The target was NAD(P)H-quinone oxidoreductase subunit O from Synechococcus sp.

Target sequence: MAIKRGTLVRAIREKLQGSLEAQASDPLIPNYVFETPGEVVDIKDDYLQIKFGAVPTPPIWLRADQVEEIAS

Starting minibinder: SSEFYKKVTLSEEEIEELKRMRDEIVEAARRLRAEGKLSDEVADFIINVARSQVDKVIRDQEKGDLAMLIAVQAREDLEYFLEYLREVEAQ

Predicted complex (target, then binder):
């Protein structure tokens, strides 16, 4: 797997729209998850735990195929 | 993949634990705001999310994979907030 802890990612809107993960994360997935980097802080199976915002925003579990690595 | 979570109905005890965590978070956030250790905006955010996540667990219990994913995220949110609030209180 190319994505590891510390990898910066961005959520892919069309893969989250209507998904179970979007419905489970917040009442609404905020726009900034598609426009700003999130940092992968944990990995379990095909899920990534990602922190998109500053403290005190909780991390979000998304599937690896719902995000894309951000090129430096 | 369903291996990250499996379809399970949450027990009544598991739901009551989440409710207790939510209540603890709300009480701590209000106290720390009153003590000047949290801004109004941050305290409101924490309270709203803690309440919303537990409400979702209760509301969507019979929705299979969604219910289990909600439960995972809700527990993570509540544990995160409890740890954060303890750190703020220690300051």
């Amino acid at each position: 797997m190319a994505i590891k802890r510390g990898t910066l990612v961005r959520a892919i809107r069309e893969k989250l729209q209507g998904s179970l993960e979007a419905q489970a994360s917040d009442p609404l997935i905020p726009n900034y998850v598609f426009e700003t980097p999130g940092e992968v802080v944990d990995i379990k199976d095909d899920y990534l735990q990602i922190k998109f915002g500053a403290v005190p925003t909780p991390p979000i579990w998304l599937r690896a195929d719902q995000v894309e690595e951000i090129a430096s | 993949s369903s291996e990250f979570y499996k379809k399970v109905t949450l027990s009544e005890e598991e739901i009551e634990e989440l409710k207790r965590m939510r209540d603890e978070i709300v009480e701590a956030a209000r106290r720390l705001r009153a003590e000047g250790k949290l801004s109004d905006e941050v305290a409101d955010f924490i309270i709203n999310v803690a309440r919303s996540q537990v409400d979702k667990v209760i509301r969507d219990q019979e929705k299979g994979d969604l219910a289990m994913l909600i439960a995972v995220q809700a527990r993570e949110d509540l544990e995160y907030f409890l740890e954060y609030l303890r750190e703020v209180e220690a300051q």

All structures and binding effects here were predicted rather than measured, and experiments might show otherwise.

## Variant 1

S1G+Q73R+Y80W was predicted to be strongly deleterious relative to the starting design, the first template. In the binder's helix 3, Gln73 had hydrogen-bonded to the target backbone at Pro59 and Trp61, while Tyr80 had covered the target's Pro56–Pro59 loop. Binder Ser1 had been peripheral. No reliable pose emerged, and the loss could not be assigned to one replacement.

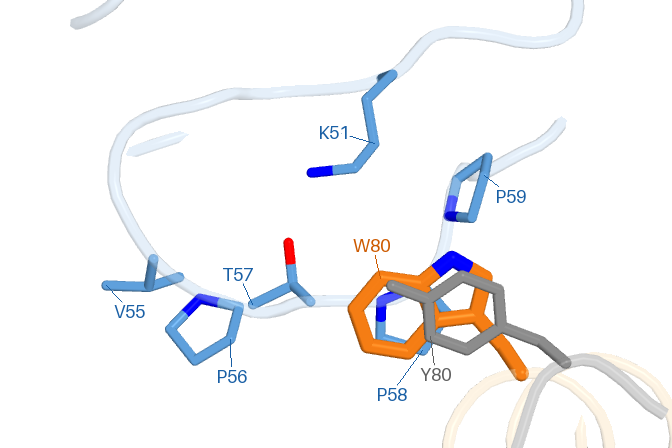
Y80W beside target Lys51 and Val55–Pro59, with the old side chain gray, the new one orange and target residues blue. The close-ups each come from a single predicted structure, whose polar contacts are dashed; a bond that most other predictions lack is treated as absent in the text.

## Variant 2

T9I was predicted to be neutral and was not kept. Neither side chain at this loop position made lasting contact with the target.

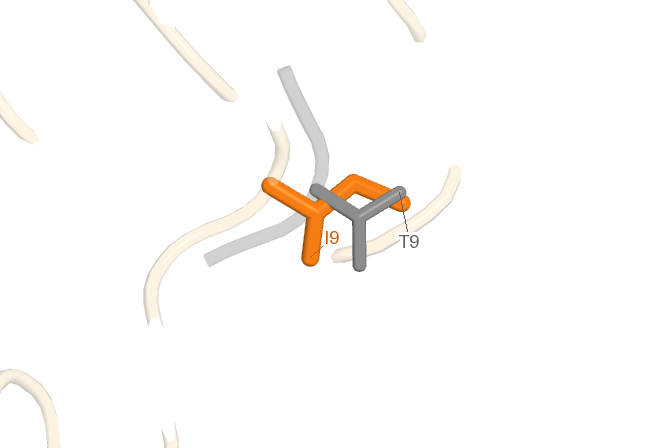
T9I, with no target residue near enough to draw.

## Variant 3

F4W+Y84M ranked lower than the template. Tryptophan, like the loop phenylalanine it replaced, lay against target Lys44, Tyr47 and Trp61. In helix 3, methionine lost the tyrosine's contacts with target Val55 and Pro56. Either change could have contributed.

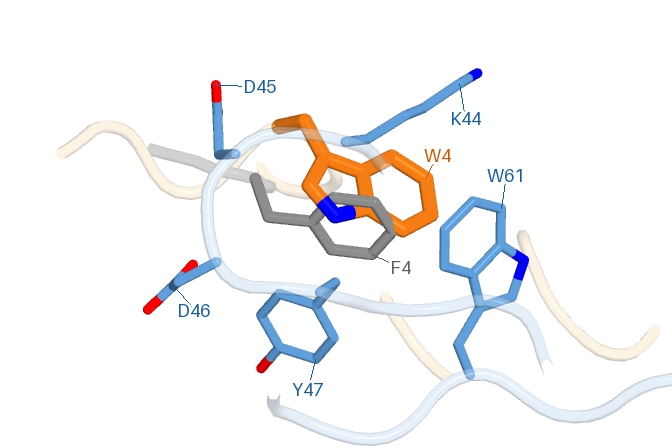
F4W near target Lys44, Tyr47 and Trp61.

## Variant 4

L66W was predicted to boost binding greatly and became the template. The loop leucine had rested against target Leu20 and Gln23, yet tryptophan found no steady partner. Elsewhere, binder Glu3 gained a salt bridge to target Lys44, and binder Tyr5 reached target Leu20 and Glu21. The benefit may therefore have been indirect, perhaps through a change in how the binder sat.

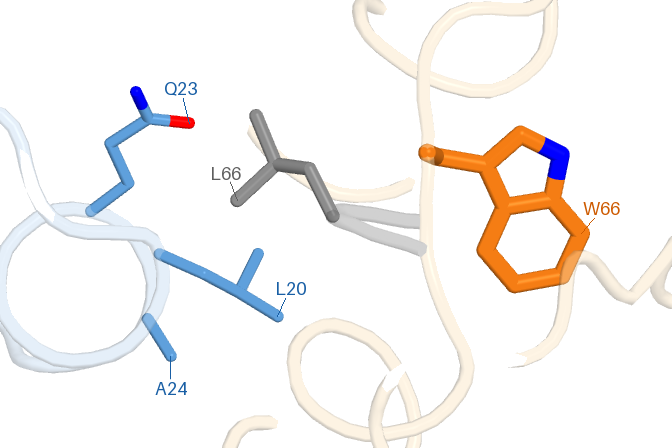
L66W with target Leu20, Gln23 and Ala24.

## Variant 5

Y5R+N48F+D60L ranked higher, and all three replacements were carried forward. At loop position 5, arginine gave up tyrosine's packing and its hydrogen bonds to target Glu21 and Arg63, bonding instead to target Tyr47 despite the like charge of Arg63 nearby. In the binder's helix 2, Phe48 reached target Pro27 and Leu28, which asparagine had not, while Leu60 only grazed target Gln23. Their individual contributions were unresolved.

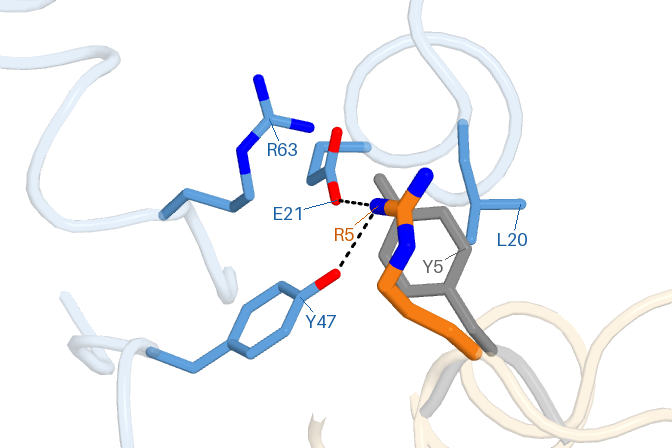
Y5R among target Leu20, Glu21, Tyr47 and Arg63.

## Variant 6

R5D+K56W+L69N ranked far lower and gave no dependable pose. Besides Arg5, the binder lost Lys56 of helix 2, which had hydrogen-bonded to the target's Gln23–Ser25 backbone, and Leu69 of helix 3, which had nestled among target Leu20, Glu21, Ala24, Tyr47 and Trp61. Polar asparagine probably suited that largely nonpolar site poorly, but it was not tested alone.

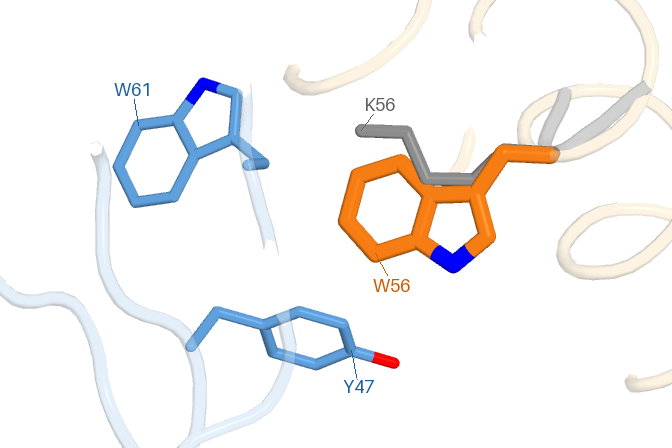
K56W, with the old binder overlaid on the new pose, near target Tyr47 and Trp61.

## Variant 7

The helix 3 pair V72W+Y80M was predicted to be neutral, leaving the template unchanged. Tryptophan pressed against target Trp61, which valine had scarcely reached. Methionine retained tyrosine's contacts with target Pro56–Pro58 but lost Lys51 and Pro59. Either the effects cancelled or both were small.

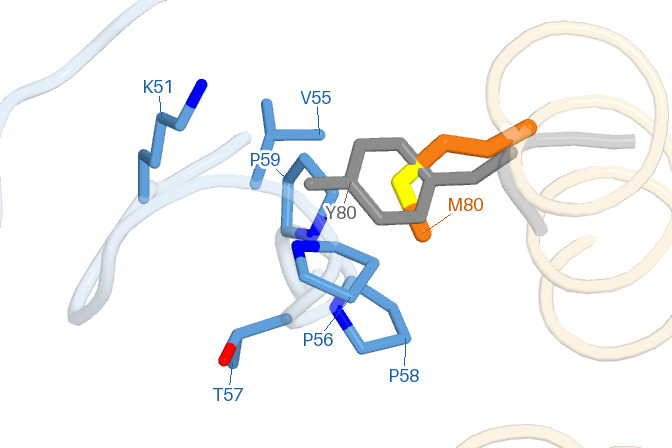
Y80M beside target Lys51 and Val55–Pro59.

## Variant 8

On its own, F4W was predicted to diminish binding. Both rings contacted target Lys44, Tyr47 and Trp61, but binder Leu69 now lost its contact with that same Trp61. The larger ring may have disturbed neighboring packing, and could also have contributed to the decline in variant 3.

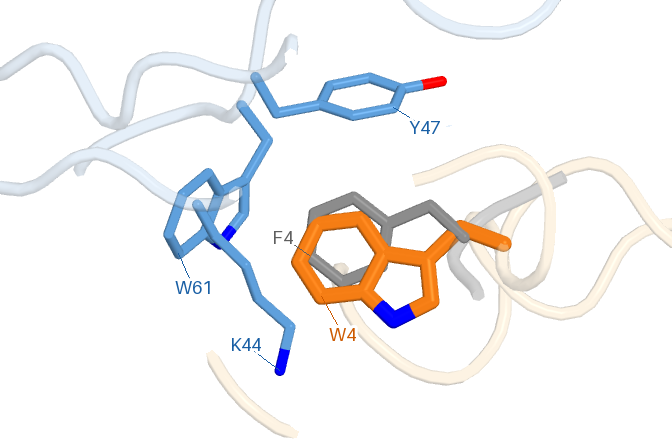
F4W with target Lys44, Tyr47 and Trp61.

## Variant 9

R5Y+W66L+I70V ranked level with the template and was not adopted. Binder Tyr5 regained hydrogen bonds to target Glu21 and Arg63. In helix 3, the smaller valine kept contact with target Ala24 but lost Leu20 and Gln23. Neither residue at binder position 66 steadily touched the target, and the contacts did not explain why undoing L66W cost nothing in this combination.

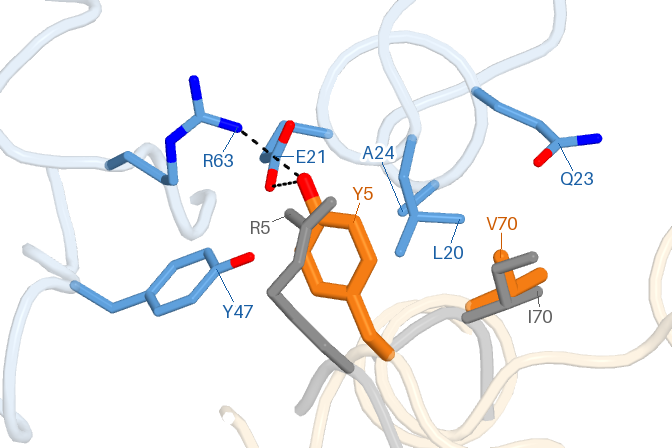
R5Y+I70V with target Leu20, Glu21, Gln23, Ala24, Tyr47 and Arg63.

## Variant 10

I70L was predicted to be deleterious. Both isomers touched target Leu20, Gln23 and Ala24, so the local contacts offered no explanation. Their different branching may have shifted the binder, whose Phe4 and Phe45 lost contact with target Lys44 and Thr57, respectively.

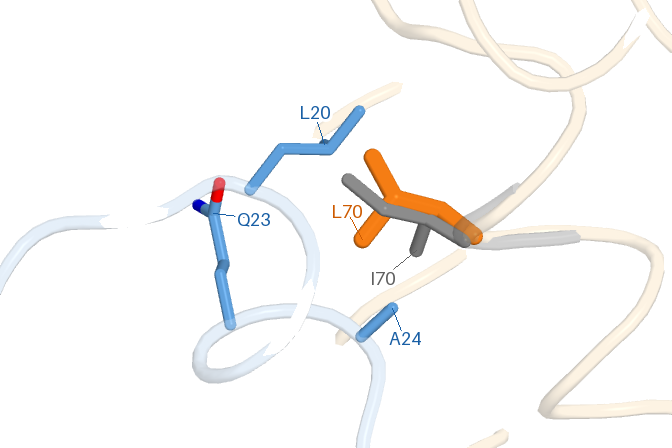
I70L against target Leu20, Gln23 and Ala24.

## Variant 11

With R5Y+F48Y+I70V, predicted binding hardly changed, and the template stayed. Binder Tyr5 recovered its earlier packing and hydrogen bonds, whereas binder Tyr48 lost target Leu28 and binder Val70 touched only target Ala24. Gains and losses may have balanced.

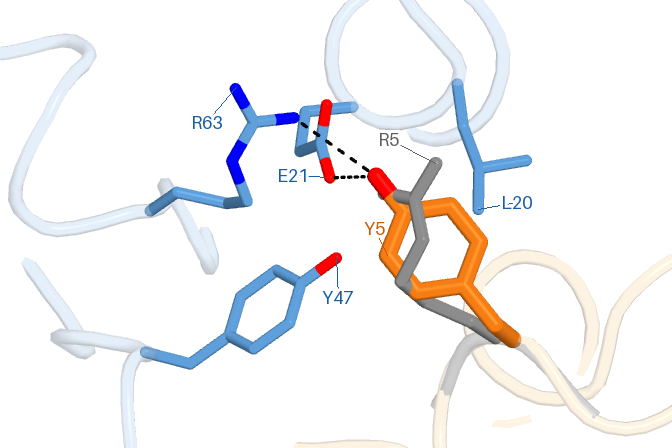
R5Y among target Leu20, Glu21, Tyr47 and Arg63.

## Variant 12

L60Y+Q73T ranked lower. Binder position 60 still only brushed target Gln23. Threonine at position 73 stayed against target Ala24 but lost glutamine's hydrogen bonds to the target backbone at Pro59 and Trp61. Its shorter reach was the likelier cause, although the replacements were not separated.

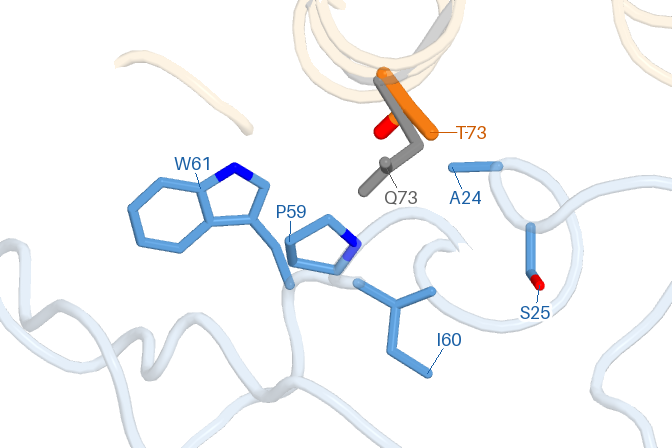
Q73T near target Ala24, Pro59 and Trp61.

## Variant 13

Y80G was predicted to be neutral and was not retained. Glycine gave up all of tyrosine's packing against target Lys51 and Pro56–Pro59, and it generally destabilizes helices. The contacts did not account for this tolerance.

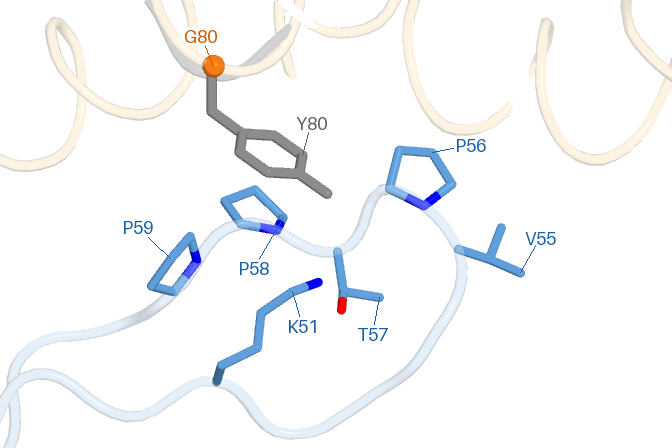
Y80G beside target Lys51 and Val55–Pro59.

## Variant 14

F48K+E76S ranked about even with the template and was set aside. Lysine lost the ring's contacts with target Pro27 and Leu28. In helix 3, serine preserved glutamate's hydrogen bond to target Gln49 but not that to Trp61. The lost interactions appeared dispensable.

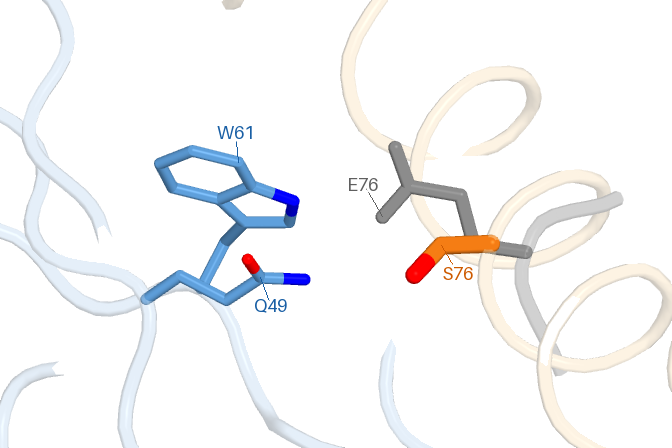
E76S with target Gln49 and Trp61.

## Variant 15

F48K alone was predicted to be neutral, so the template stood. Lysine merely skimmed target Pro27, suggesting that phenylalanine's packing there added little. Comparison with variant 14 implied that E76S also mattered little.

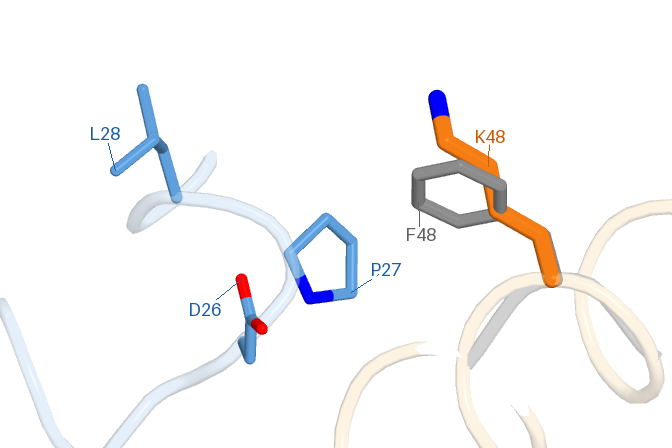
F48K near target Asp26, Pro27 and Leu28.

## Variant 16

K56Y was predicted to diminish binding sharply, and the binder could not be placed reliably. Lysine had donated hydrogen bonds to the backbone of target Gln23, Ala24 and Ser25, at the end of a helix, where exposed carbonyls favor a positive group. An aromatic side chain probably could not supply this cap, which would also fit variant 6.

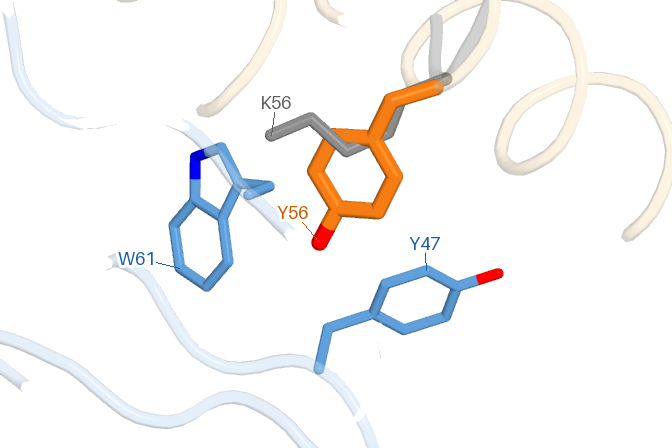
K56Y, with the old binder overlaid on the new pose, near target Tyr47 and Trp61.

## Variant 17

F48N+V49M was predicted to be slightly beneficial and became the template. In helix 2, the restored asparagine let go of target Pro27 and Leu28, while methionine exchanged valine's packing against target Asp26 for glancing contacts with Asp26 and Pro27. Binder Tyr80 regained a hydrogen bond to the backbone of target Thr57, a possible source of the small gain.

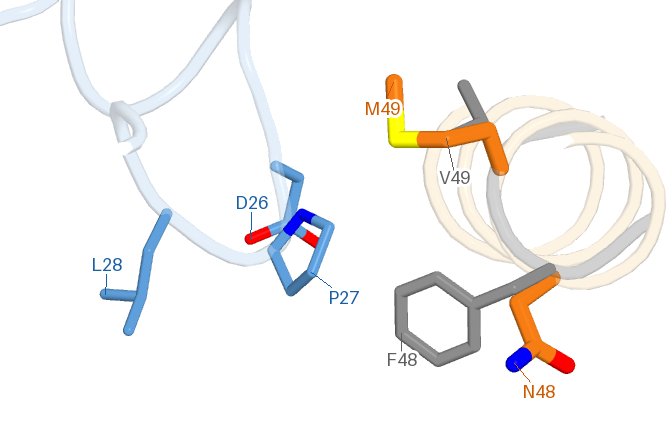
F48N+V49M near target Asp26, Pro27 and Leu28.

## Variant 18

Y80L ranked far lower. Tyrosine had spanned target Lys51 and Pro56–Pro59 and bonded to the Thr57 backbone, whereas leucine reached only Pro58. Aromatic rings pack well against prolines, but lost packing was an incomplete explanation, since glycine had been tolerated. Perhaps the new template relied more on tyrosine, or a branched side chain fitted poorly.

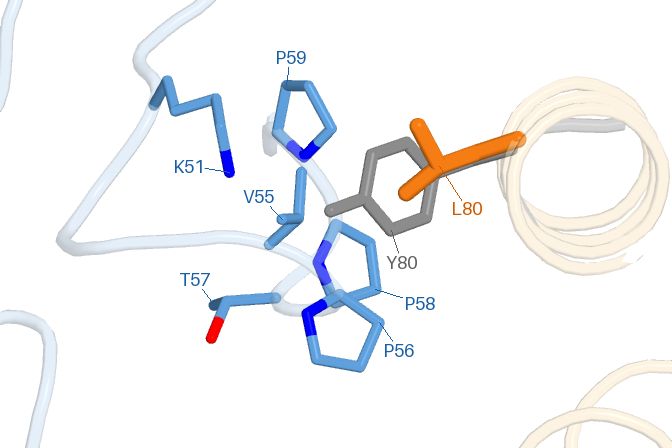
Y80L beside target Lys51 and Val55–Pro59.

## Variant 19

L60T+Y80I was predicted to be deleterious. Binder position 60 remained at the fringe of target Gln23. Isoleucine kept only target Pro58 and Pro59 and lost the backbone hydrogen bond. The resemblance to Y80L pointed to position 80, without excluding an effect of L60T.

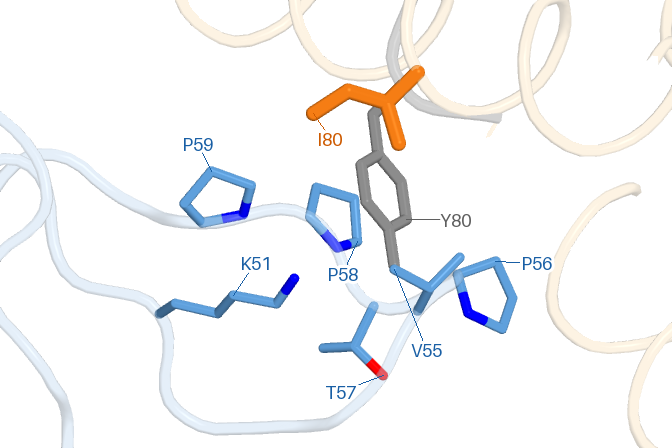
Y80I beside target Lys51 and Val55–Pro59.

## The resulting design

The best design was variant 17, which carried Y5R+V49M+D60L+L66W relative to the start. It ranked far higher than the starting design, and its interface was predicted with confidence.

Final sequence: SSEFRKKVTLSEEEIEELKRMRDEIVEAARRLRAEGKLSDEVADFIINMARSQVDKVIRLQEKGDWAMLIAVQAREDLEYFLEYLREVEAQ

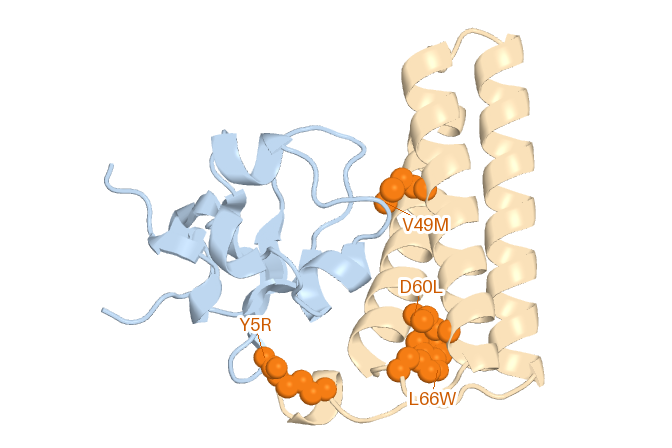
The final complex, with the target pale blue, the binder pale orange and side chains that differ from the start as orange spheres.

The predictions favored a binder that hydrogen-bonded to the target's exposed backbone through long polar side chains: Lys56 most clearly, and probably Gln73. They also favored closely fitted nonpolar residues, with binder Phe4 against target Tyr47 and Trp61, and binder Leu69 and Ile70 against target Leu20 and Ala24. Over the target's proline-rich loop, the final template preferred tyrosine at binder position 80, although an earlier one tolerated its removal. Tryptophan at binder position 66 gave the largest predicted gain, apparently indirectly and depending on context, while positions 9, 48 and 76 tolerated change.

The binder changes to avoid, by these predictions, were an aromatic residue at 56, tryptophan at 4, leucine at 70, branched aliphatic residues at 80 and probably a shorter side chain at 73.